# Reshaping a minibinder for a staphylococcal UPF0302 protein

The starting design was a helical minibinder of 63 residues, modelled against a mostly helical patch of a UPF0302 domain-containing protein from Staphylococcus.

Target sequence: MIDKESLNLMKKNFIEYLLFQYKFKSRISVWLLNLIKSDVERLDDIYFVDQSIPNHNTLEISVADTEKTAIQYYDNQIDYRNTNEIFRHIAYERPKFDIKINLTKRDVRLDEILLSQLLLSPDYSLHLHDLYAVTMTPQAELSLINRLQNTIDISLQIHDSEYFYRLSHLLNTLKARSINFPTKD

Starting design: SEEEALRILAGFTGKQLEAARQAAQGLKDGDLEKAYDAMMDAFDPDMFASVFKAIHYLYEQLQ

In silico complex, binder last:
């Protein structure tokens, strides 16, 4: 089972993978990624996303071969476009934020971290674009289904209907993909 | 904290201390490329969080 410490290690390893695999448009993106991966408290406060989530702060960074802005940060109140302002805000004020990475193609390691975050923070998984394309072992899929069922039960206990419907949709999607793409050992 | 930053600084070699001063000056001047280059020249990326605490302290002293 994934816990908070294991997820932080997975986030660190994913950042190391990104820095190894990709060249970023801005070296300041590389600096920020190194700052984050080296600090457990910062790792606790960041989550990766494939789309920005309404009402979340988002750091958006781009690899070299995209036509997108090198670095951008969205605060609830402030939209930062100046690299110095973004760096000062993140490095000194230590906000909680999501990280959106503009890649040239789908990356299975990004899918893995998005799925792992689901087990601890299902709200971040609601923006997964193509869950049907995600490859999981039968054991990982069963573990995820069981976790989702337990979290759905909790959402009913606390009367959070929006959370309940979001999680139920994700669970139904996972069950539908198992029918369409059965795993064979 | 100032106490933690001073402990970190006390552990720097002369080369590392000079790089930290250059990084702090880069931050003061708004020259992030200079600051980044100074950090990469002297410090392992795995140290960046702790080193940045020391650099931030030096930056505050320049204000």
């Amino acid at each position: 089972m994934i816990d908070k410490e294991s997820l932080n290690l997975m986030k660190k390893n994913f950042i190391e993978y990104l820095l190894f695999q990709y060249k970023f448009k801005s070296r300041i993106s590389v600096w920020l990624l190194n700052l984050i991966k080296s600090d457990v408290e910062r790792l606790d406060d960041i989550y990766f996303v494939d789309q920005s989530i309404p009402n979340h702060n988002t750091l958006e960074i781009s690899v070299a071969d995209t036509e997108k802005t090198a670095i951008q940060y969205y605060d609830n109140q402030i939209d930062y476009r100046n690299t110095n302002e973004i760096f000062r805000h993140i490095a000194y004020e230590r906000p909680k934020f999501d990280i959106k990475i503009n890649l040239t193609k789908r990356d299975v390691r990004l899918d893995e971290i998005l799925l792992s975050q689901l087990l601890l923070s299902p709200d971040y998984s609601l923006h997964l674009h193509d869950l049907y394309a995600v490859t999981m072992t039968p054991q990982a899929e069963l573990s995820l289904i069981n976790r989702l069922q337990n979290t759905i039960d909790i959402s009913l206990q606390i009367h959070d209907s929006e959370y309940f419907y979001r999680l139920s949709h994700l669970l139904n999607t996972l069950k539908a993909r198992s029918i369409n793409f059965p795993t064979k050992d | 904290s100032e106490e933690e930053a001073l402990r970190i600084l006390a552990g720097f070699t002369g080369k590392q201390l000079e790089a930290a001063r250059q990084a702090a000056q880069g931050l003061k001047d708004g020259d992030l490329e200079k600051a980044y280059d100074a950090m990469m020249d002297a410090f392992d990326p795995d140290m960046f969080a702790s080193v940045f605490k020391a650099i931030h302290y030096l930056y505050e002293q320049l204000q």

Every structure and outcome here was predicted by computation, and none was measured.

The binder sat mainly on its third and fourth helices. Its Leu32, Ala35, Tyr36, Met39, Phe48 and Phe52 gathered around the target's Trp31, with Phe52 also reaching target Leu35, Phe87, Ala91 and Tyr92. Salt bridges joined binder Glu33 and Asp37 to target Arg27, and binder Asp46 to target Lys37.

All changes were made in the binder, and each round was built on, and compared with, the best design so far.

## Round 1: Leu27 and Gly30

Tyrosine in place of both Leu27 and Gly30 was computed to be strongly unfavorable. Leu27, in the second helix, had grazed the target's Trp31, Phe87 and Tyr92, while the backbone of loop residue Gly30 had hydrogen-bonded to target Asn84. The variant could not be placed reliably on the target. Crowding by the large rings was plausible, but either change could have been responsible.

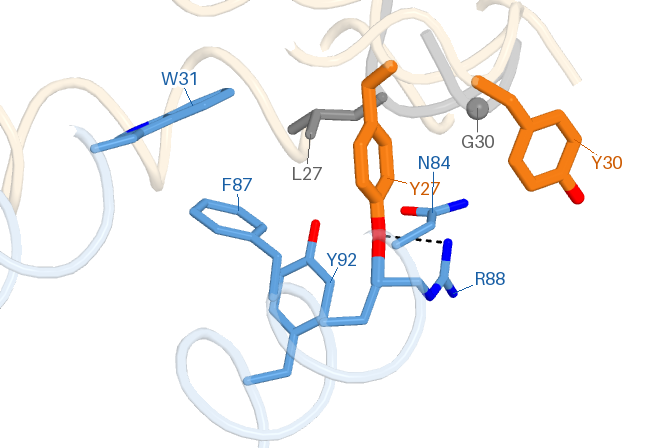
Tyrosine in place of Leu27 and Gly30, with old side chains gray, new ones orange, and target Trp31, Asn84, Phe87, Arg88 and Tyr92 blue. In every panel, a dashed line is a polar contact in that particular model; the description keeps to bonds found in a majority of the models.

## Round 2: Ala35 and Phe52

Serine in place of Ala35, with isoleucine in place of Phe52, was computed to be roughly neutral, so the starting design stayed. The small serine rested against target Trp31 as alanine had. Isoleucine retained the target's Leu35, Phe87 and Tyr92 but no longer reached Trp31 or Ala91, suggesting that a smaller hydrophobic group could do much of the ring's work.

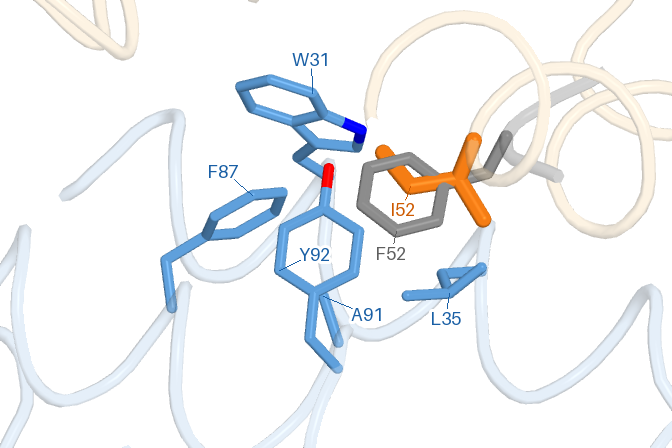
Isoleucine in place of Phe52, with target Trp31, Leu35, Phe87, Ala91 and Tyr92.

## Round 3: Leu27

On its own, phenylalanine in place of Leu27 was computed to be unfavorable. Leucine had only brushed the target's Trp31, Phe87 and Tyr92, and offering these aromatic residues another ring left no dependable binding arrangement. The position may have suited leucine's particular shape, possibly for packing within the binder itself.

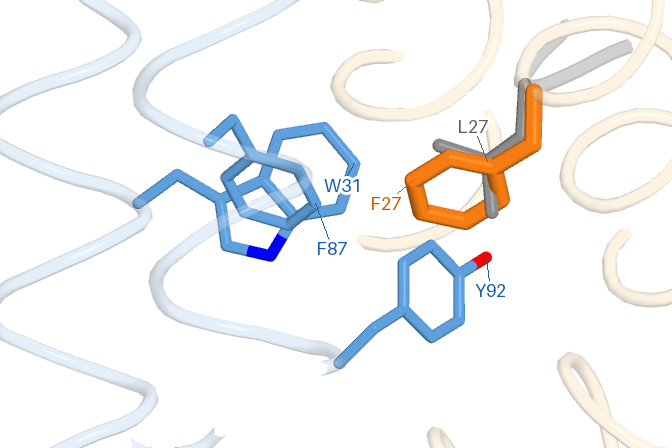
Phenylalanine in place of Leu27, with target Trp31, Phe87 and Tyr92.

## Round 4: Met47 and Ala49

Aspartate went in place of Met47 and lysine in place of Ala49, a pairing computed to be favorable. Loop position 47 made no lasting target contact before or after. In the fourth helix, Lys49 preserved alanine's backbone hydrogen bond to target Ser38 and its packing against Ser38 and Asp39, then added a salt bridge to that aspartate. Binder Phe48 also gained contact with target Leu35.

The new charge pair offered a likely explanation, although the lysine was not tested alone. Both changes were carried forward.

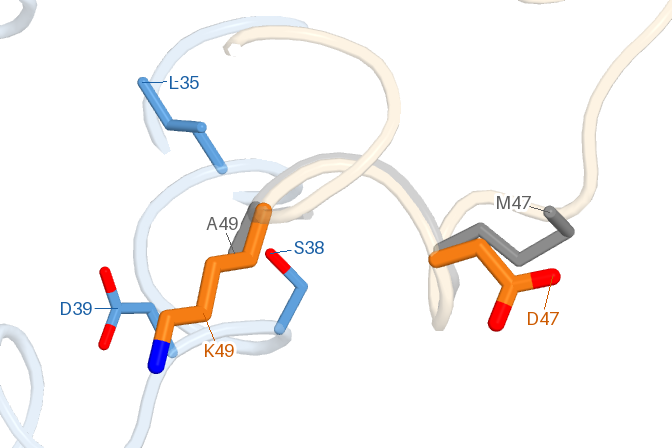
Lysine in place of Ala49 and aspartate in place of Met47, with target Leu35, Ser38 and Asp39.

## Round 5: Met39 and Asp46

With tyrosine in place of Met39 and histidine in place of Asp46, the computed result was sharply unfavorable. Met39 had leaned on target Trp31 from the third helix, and Asp46 had paired with target Lys37 from a loop. No trustworthy complex emerged, and the cost of replacing a flexible hydrophobic chain could not be separated from that of removing a charge.

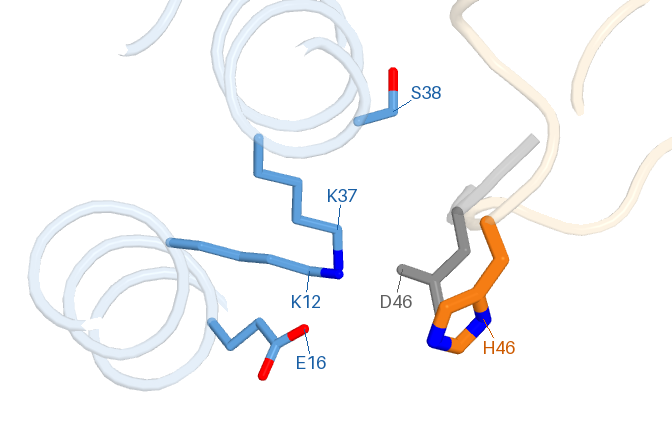
Histidine in place of Asp46, with target Lys12, Glu16, Lys37 and Ser38.

## Round 6: Asp46

Tryptophan in place of Asp46 was computed to be highly unfavorable. The aspartate had mixed surroundings, attracted to the target's Lys37 but close to its negatively charged Glu16. Any relief of that repulsion apparently failed to compensate for swapping a salt bridge for a bulky double ring. The binder's placement became too uncertain to say more.

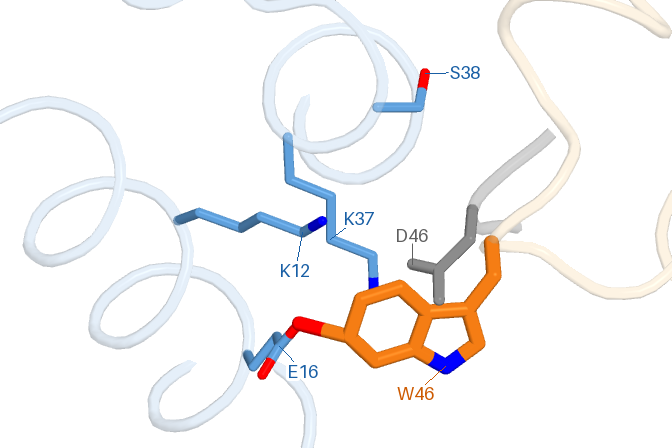
Tryptophan in place of Asp46, with target Lys12, Glu16, Lys37 and Ser38.

## Round 7: Ala23 and Lys28

Putting valine in place of both Ala23 and Lys28 was computed to be favorable. Neither of these second-helix residues had touched the target consistently. Val23 now reached target Trp31, while Val28 remained without a steady partner. Binder Leu27 settled against target Phe87 and binder Tyr59 against target Tyr92, though binder Leu32 and Phe52 drew away from Trp31.

Valine's extra hydrophobic bulk beside the tryptophan may have helped, but an indirect contribution from position 28 remained possible. Both valines joined the best design so far.

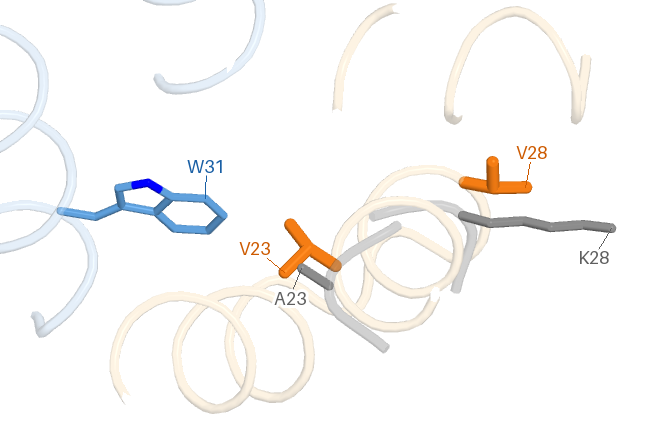
Valine in place of Ala23 and Lys28, with target Trp31.

## Round 8: Gly30 and Met39

Alanine in place of Gly30 and glycine in place of Met39 were together computed to be very unfavorable. Ala30 kept the backbone hydrogen bond to target Asn84 and added packing there. Gly39, lacking a side chain, lost target Trp31, as did binder Ala35, although binder Met40 and Phe52 moved against that ring.

Removing methionine may have left a gap, and glycine tends to loosen helices. Alanine could also have strained the loop, so the cause stayed open.

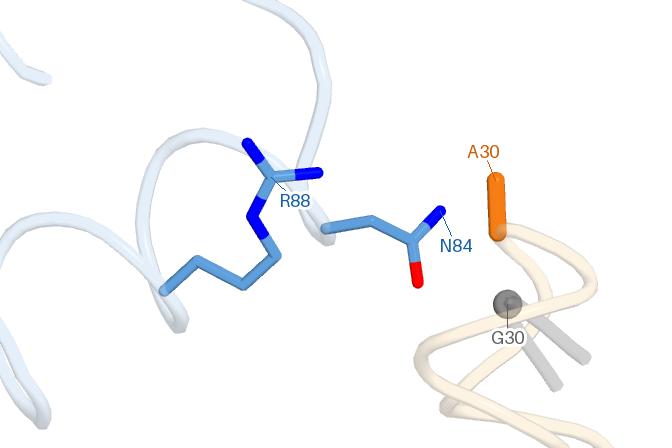
Alanine in place of Gly30, with target Asn84 and Arg88.

## Round 9: Leu27

The computed effect of valine in place of Leu27 was unfavorable. Leucine's packing against target Phe87 gave way to a backbone hydrogen bond with target Arg88. Since the larger phenylalanine had also fared worse, leucine's length and shape seemed to matter beyond simple hydrophobicity.

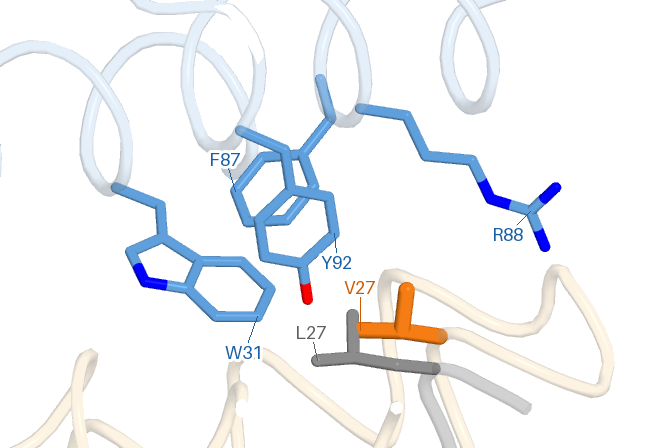
Valine in place of Leu27, with target Trp31, Phe87, Arg88 and Tyr92.

## Round 10: Met40 and Pro45

Tyrosine in place of Met40, alongside serine in place of Pro45, was computed to be unfavorable. Met40 had skimmed target Asn34, whereas tyrosine found no stable partner. Ser45 stayed against Asn34 and added a hydrogen bond to target Lys37, while binder Tyr36 lost touch with target Val30. Proline's stiffening of the loop may have been worth more than the new bond, though the tyrosine could have contributed too.

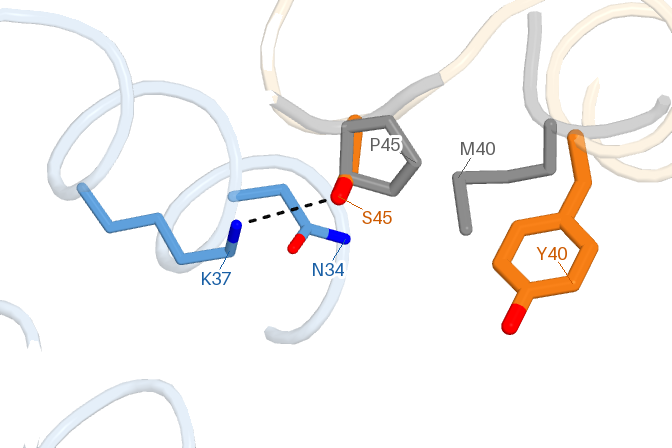
Serine in place of Pro45 and tyrosine in place of Met40, with target Asn34 and Lys37.

## Round 11: Leu32 and Lys49

This round put serine in place of Leu32 and arginine in place of Lys49, and was computed to be strongly unfavorable. Leu32 had nestled among the target's Ile28, Thr83, Asn84 and Phe87, and Lys49 had paired with target Asp39. The variant had no convincing position on the target. Because arginine preserved the positive charge, suspicion fell more on losing leucine's hydrophobic bulk, but neither change was isolated.

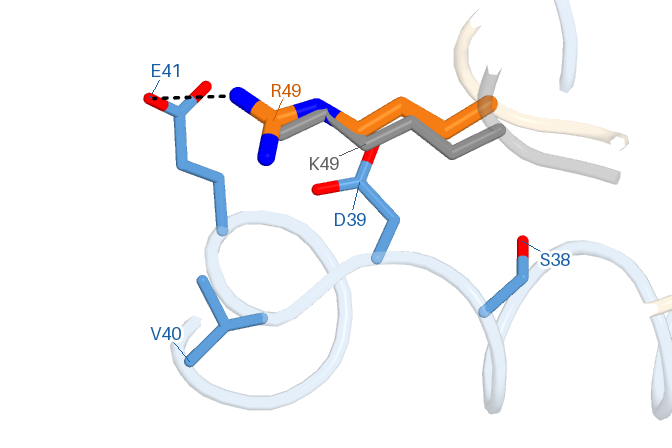
Arginine in place of Lys49, with target Ser38, Asp39, Val40 and Glu41.

## Round 12: Ala35 and Asp46

Glutamine in place of Ala35 and tyrosine in place of Asp46 were computed to make little difference, and were not kept. Gln35 scarcely met target Trp31, where alanine had packed. Tyr46 lay against target Lys37, giving up the salt bridge but also the like charge near target Glu16. Among other shifts, binder Leu32 regained Trp31, while binder Phe52 lost target Ala91 and Tyr92.

The salt bridge was therefore dispensable in this pairing, perhaps because a ring resting on lysine's long side chain made up for it.

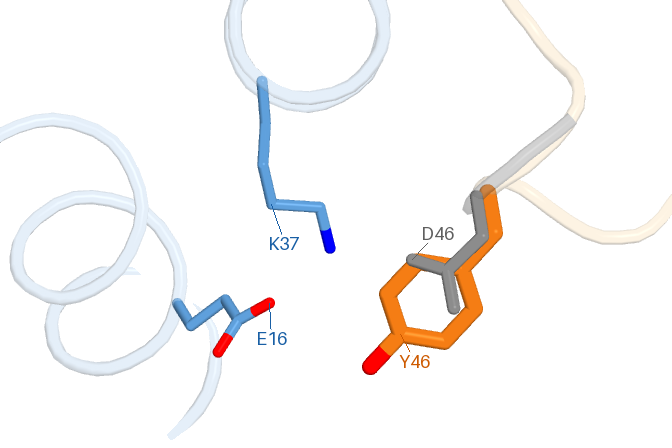
Tyrosine in place of Asp46, with target Glu16 and Lys37.

## Round 13: Leu32 and Lys49

Lysine in place of Leu32, combined with tyrosine in place of Lys49, was computed to be severely unfavorable. The modelled binder moved to a different site. Lys32 formed a salt bridge with target Asp153 and a hydrogen bond with Asn150, while Tyr49 met the target's Ser161, Glu162 and Tyr165.

A charge facing the target's hydrophobic Ile28 and Phe87, the lost pairing with its Asp39, or both may have spoiled the original fit. Plausible contacts elsewhere did not make a better design.

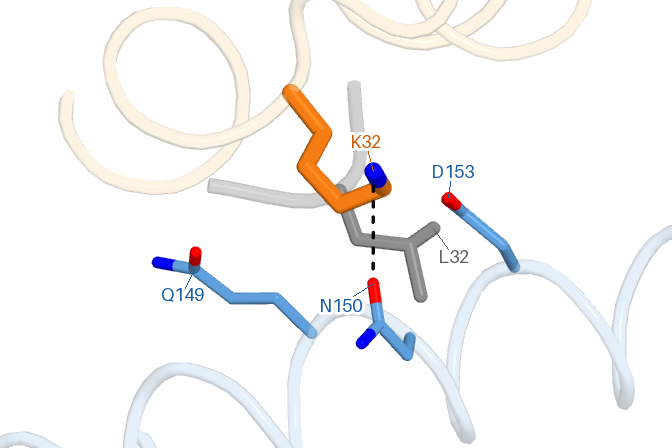
Lysine in place of Leu32, with the old binder overlaid on the new pose beside target Gln149, Asn150 and Asp153.

## Round 14: Met39

Glutamine in place of Met39 was computed to be unfavorable. It packed against target Trp31 as methionine had and even hydrogen-bonded to it, while binder Glu33 regained packing with target Arg27. These contacts did not explain the decline. One possibility was that drawing a polar amide out of water cost more than the bond repaid.

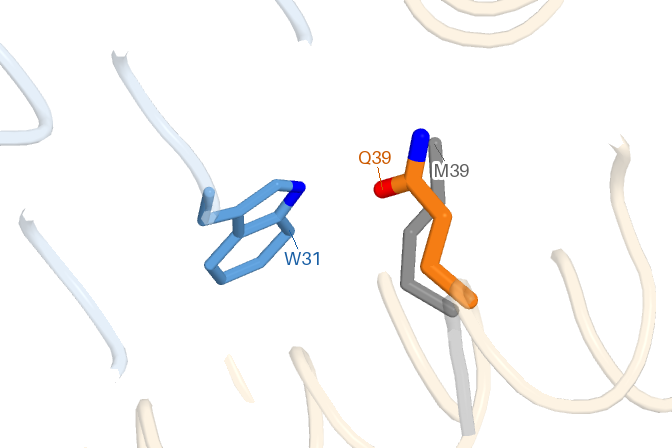
Glutamine in place of Met39, with target Trp31.

## Round 15: Asp46

For leucine in place of Asp46, the computed outcome was strongly unfavorable. The salt bridge to target Lys37 disappeared, leaving only a glancing touch on target Ser38. Aspartate and tyrosine had each engaged that lysine, by charge or by packing, so leucine may have suffered from doing neither.

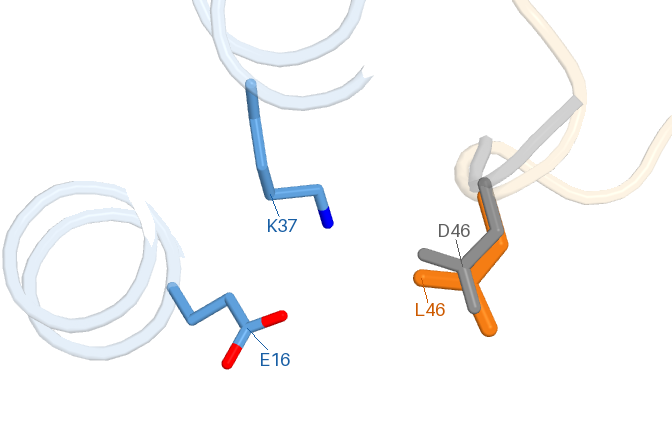
Leucine in place of Asp46, with target Glu16 and Lys37.

## Round 16: Pro45

Asparagine in place of Pro45 was computed to be unfavorable by a wide margin. Both residues rested on target Asn34, so the contacts gave no reason. Together with the earlier serine variant, the result suggested that proline's constrained backbone helped shape the loop leading into the fourth helix.

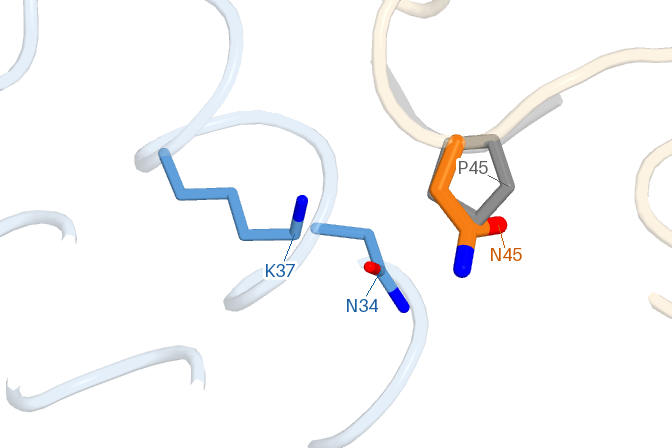
Asparagine in place of Pro45, with target Asn34 and Lys37.

## Round 17: His56

Phenylalanine in place of His56 was computed to be favorable, and was kept. From the fourth helix, histidine had touched target Tyr92. Phenylalanine held that contact and reached target Ala91 too, its nonpolar ring probably better suited to this methyl group and aromatic face.

Elsewhere, binder Leu27 shifted from target Phe87 to Arg88. Binder Leu32 exchanged the target's Ile28 and Thr83 for packing on Trp31 and a backbone hydrogen bond to Asn84.

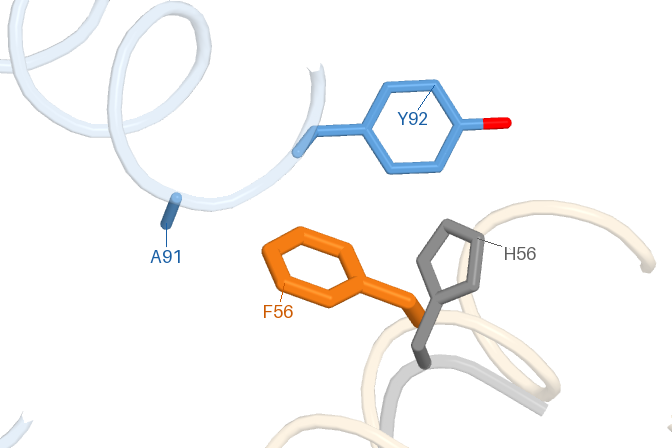
Phenylalanine in place of His56, with target Ala91 and Tyr92.

## The resulting design

The best design overall came from round 17: SEEEALRILAGFTGKQLEAARQVAQGLVDGDLEKAYDAMMDAFDPDDFKSVFKAIFYLYEQLQ

It carried valine in place of Ala23 and Lys28, aspartate in place of Met47, lysine in place of Ala49 and phenylalanine in place of His56. It was computed to be far more favorable than the start, with a confidently predicted interface.

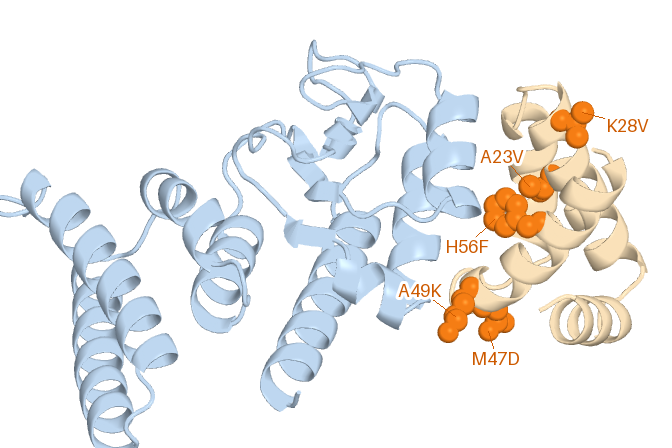
The whole final complex, with the target pale blue, the binder pale orange and side chains that differ from the start as orange spheres.

## What this target wants from a binder

The predictions favored hydrophobic cover for the target's Trp31, supplied by binder Val23, Leu32, Tyr36, Met39 and Phe48. That cover continued over target Leu35 and Phe87 through binder Phe52, where isoleucine was tolerated in one pairing, and over target Ala91 and Tyr92 through the nonpolar ring of binder Phe56.

Around this patch, the favored designs matched charges: binder Glu33 and Asp37 faced target Arg27, binder Lys49 faced target Asp39, and binder Asp46 faced target Lys37. Tyrosine at position 46 held even alongside another change, whereas leucine and tryptophan fared far worse.

Within the binder, the predictions favored keeping leucine at 27 over larger or smaller side chains, methionine at 39 over polar glutamine, and proline at 45. Less directly, paired changes argued against polar or charged residues at 32 and against replacing Gly30. Added hydrogen bonds repeatedly accompanied worse outcomes, so the predictions favored preserving hydrophobic fit and loop shape over gaining another polar contact.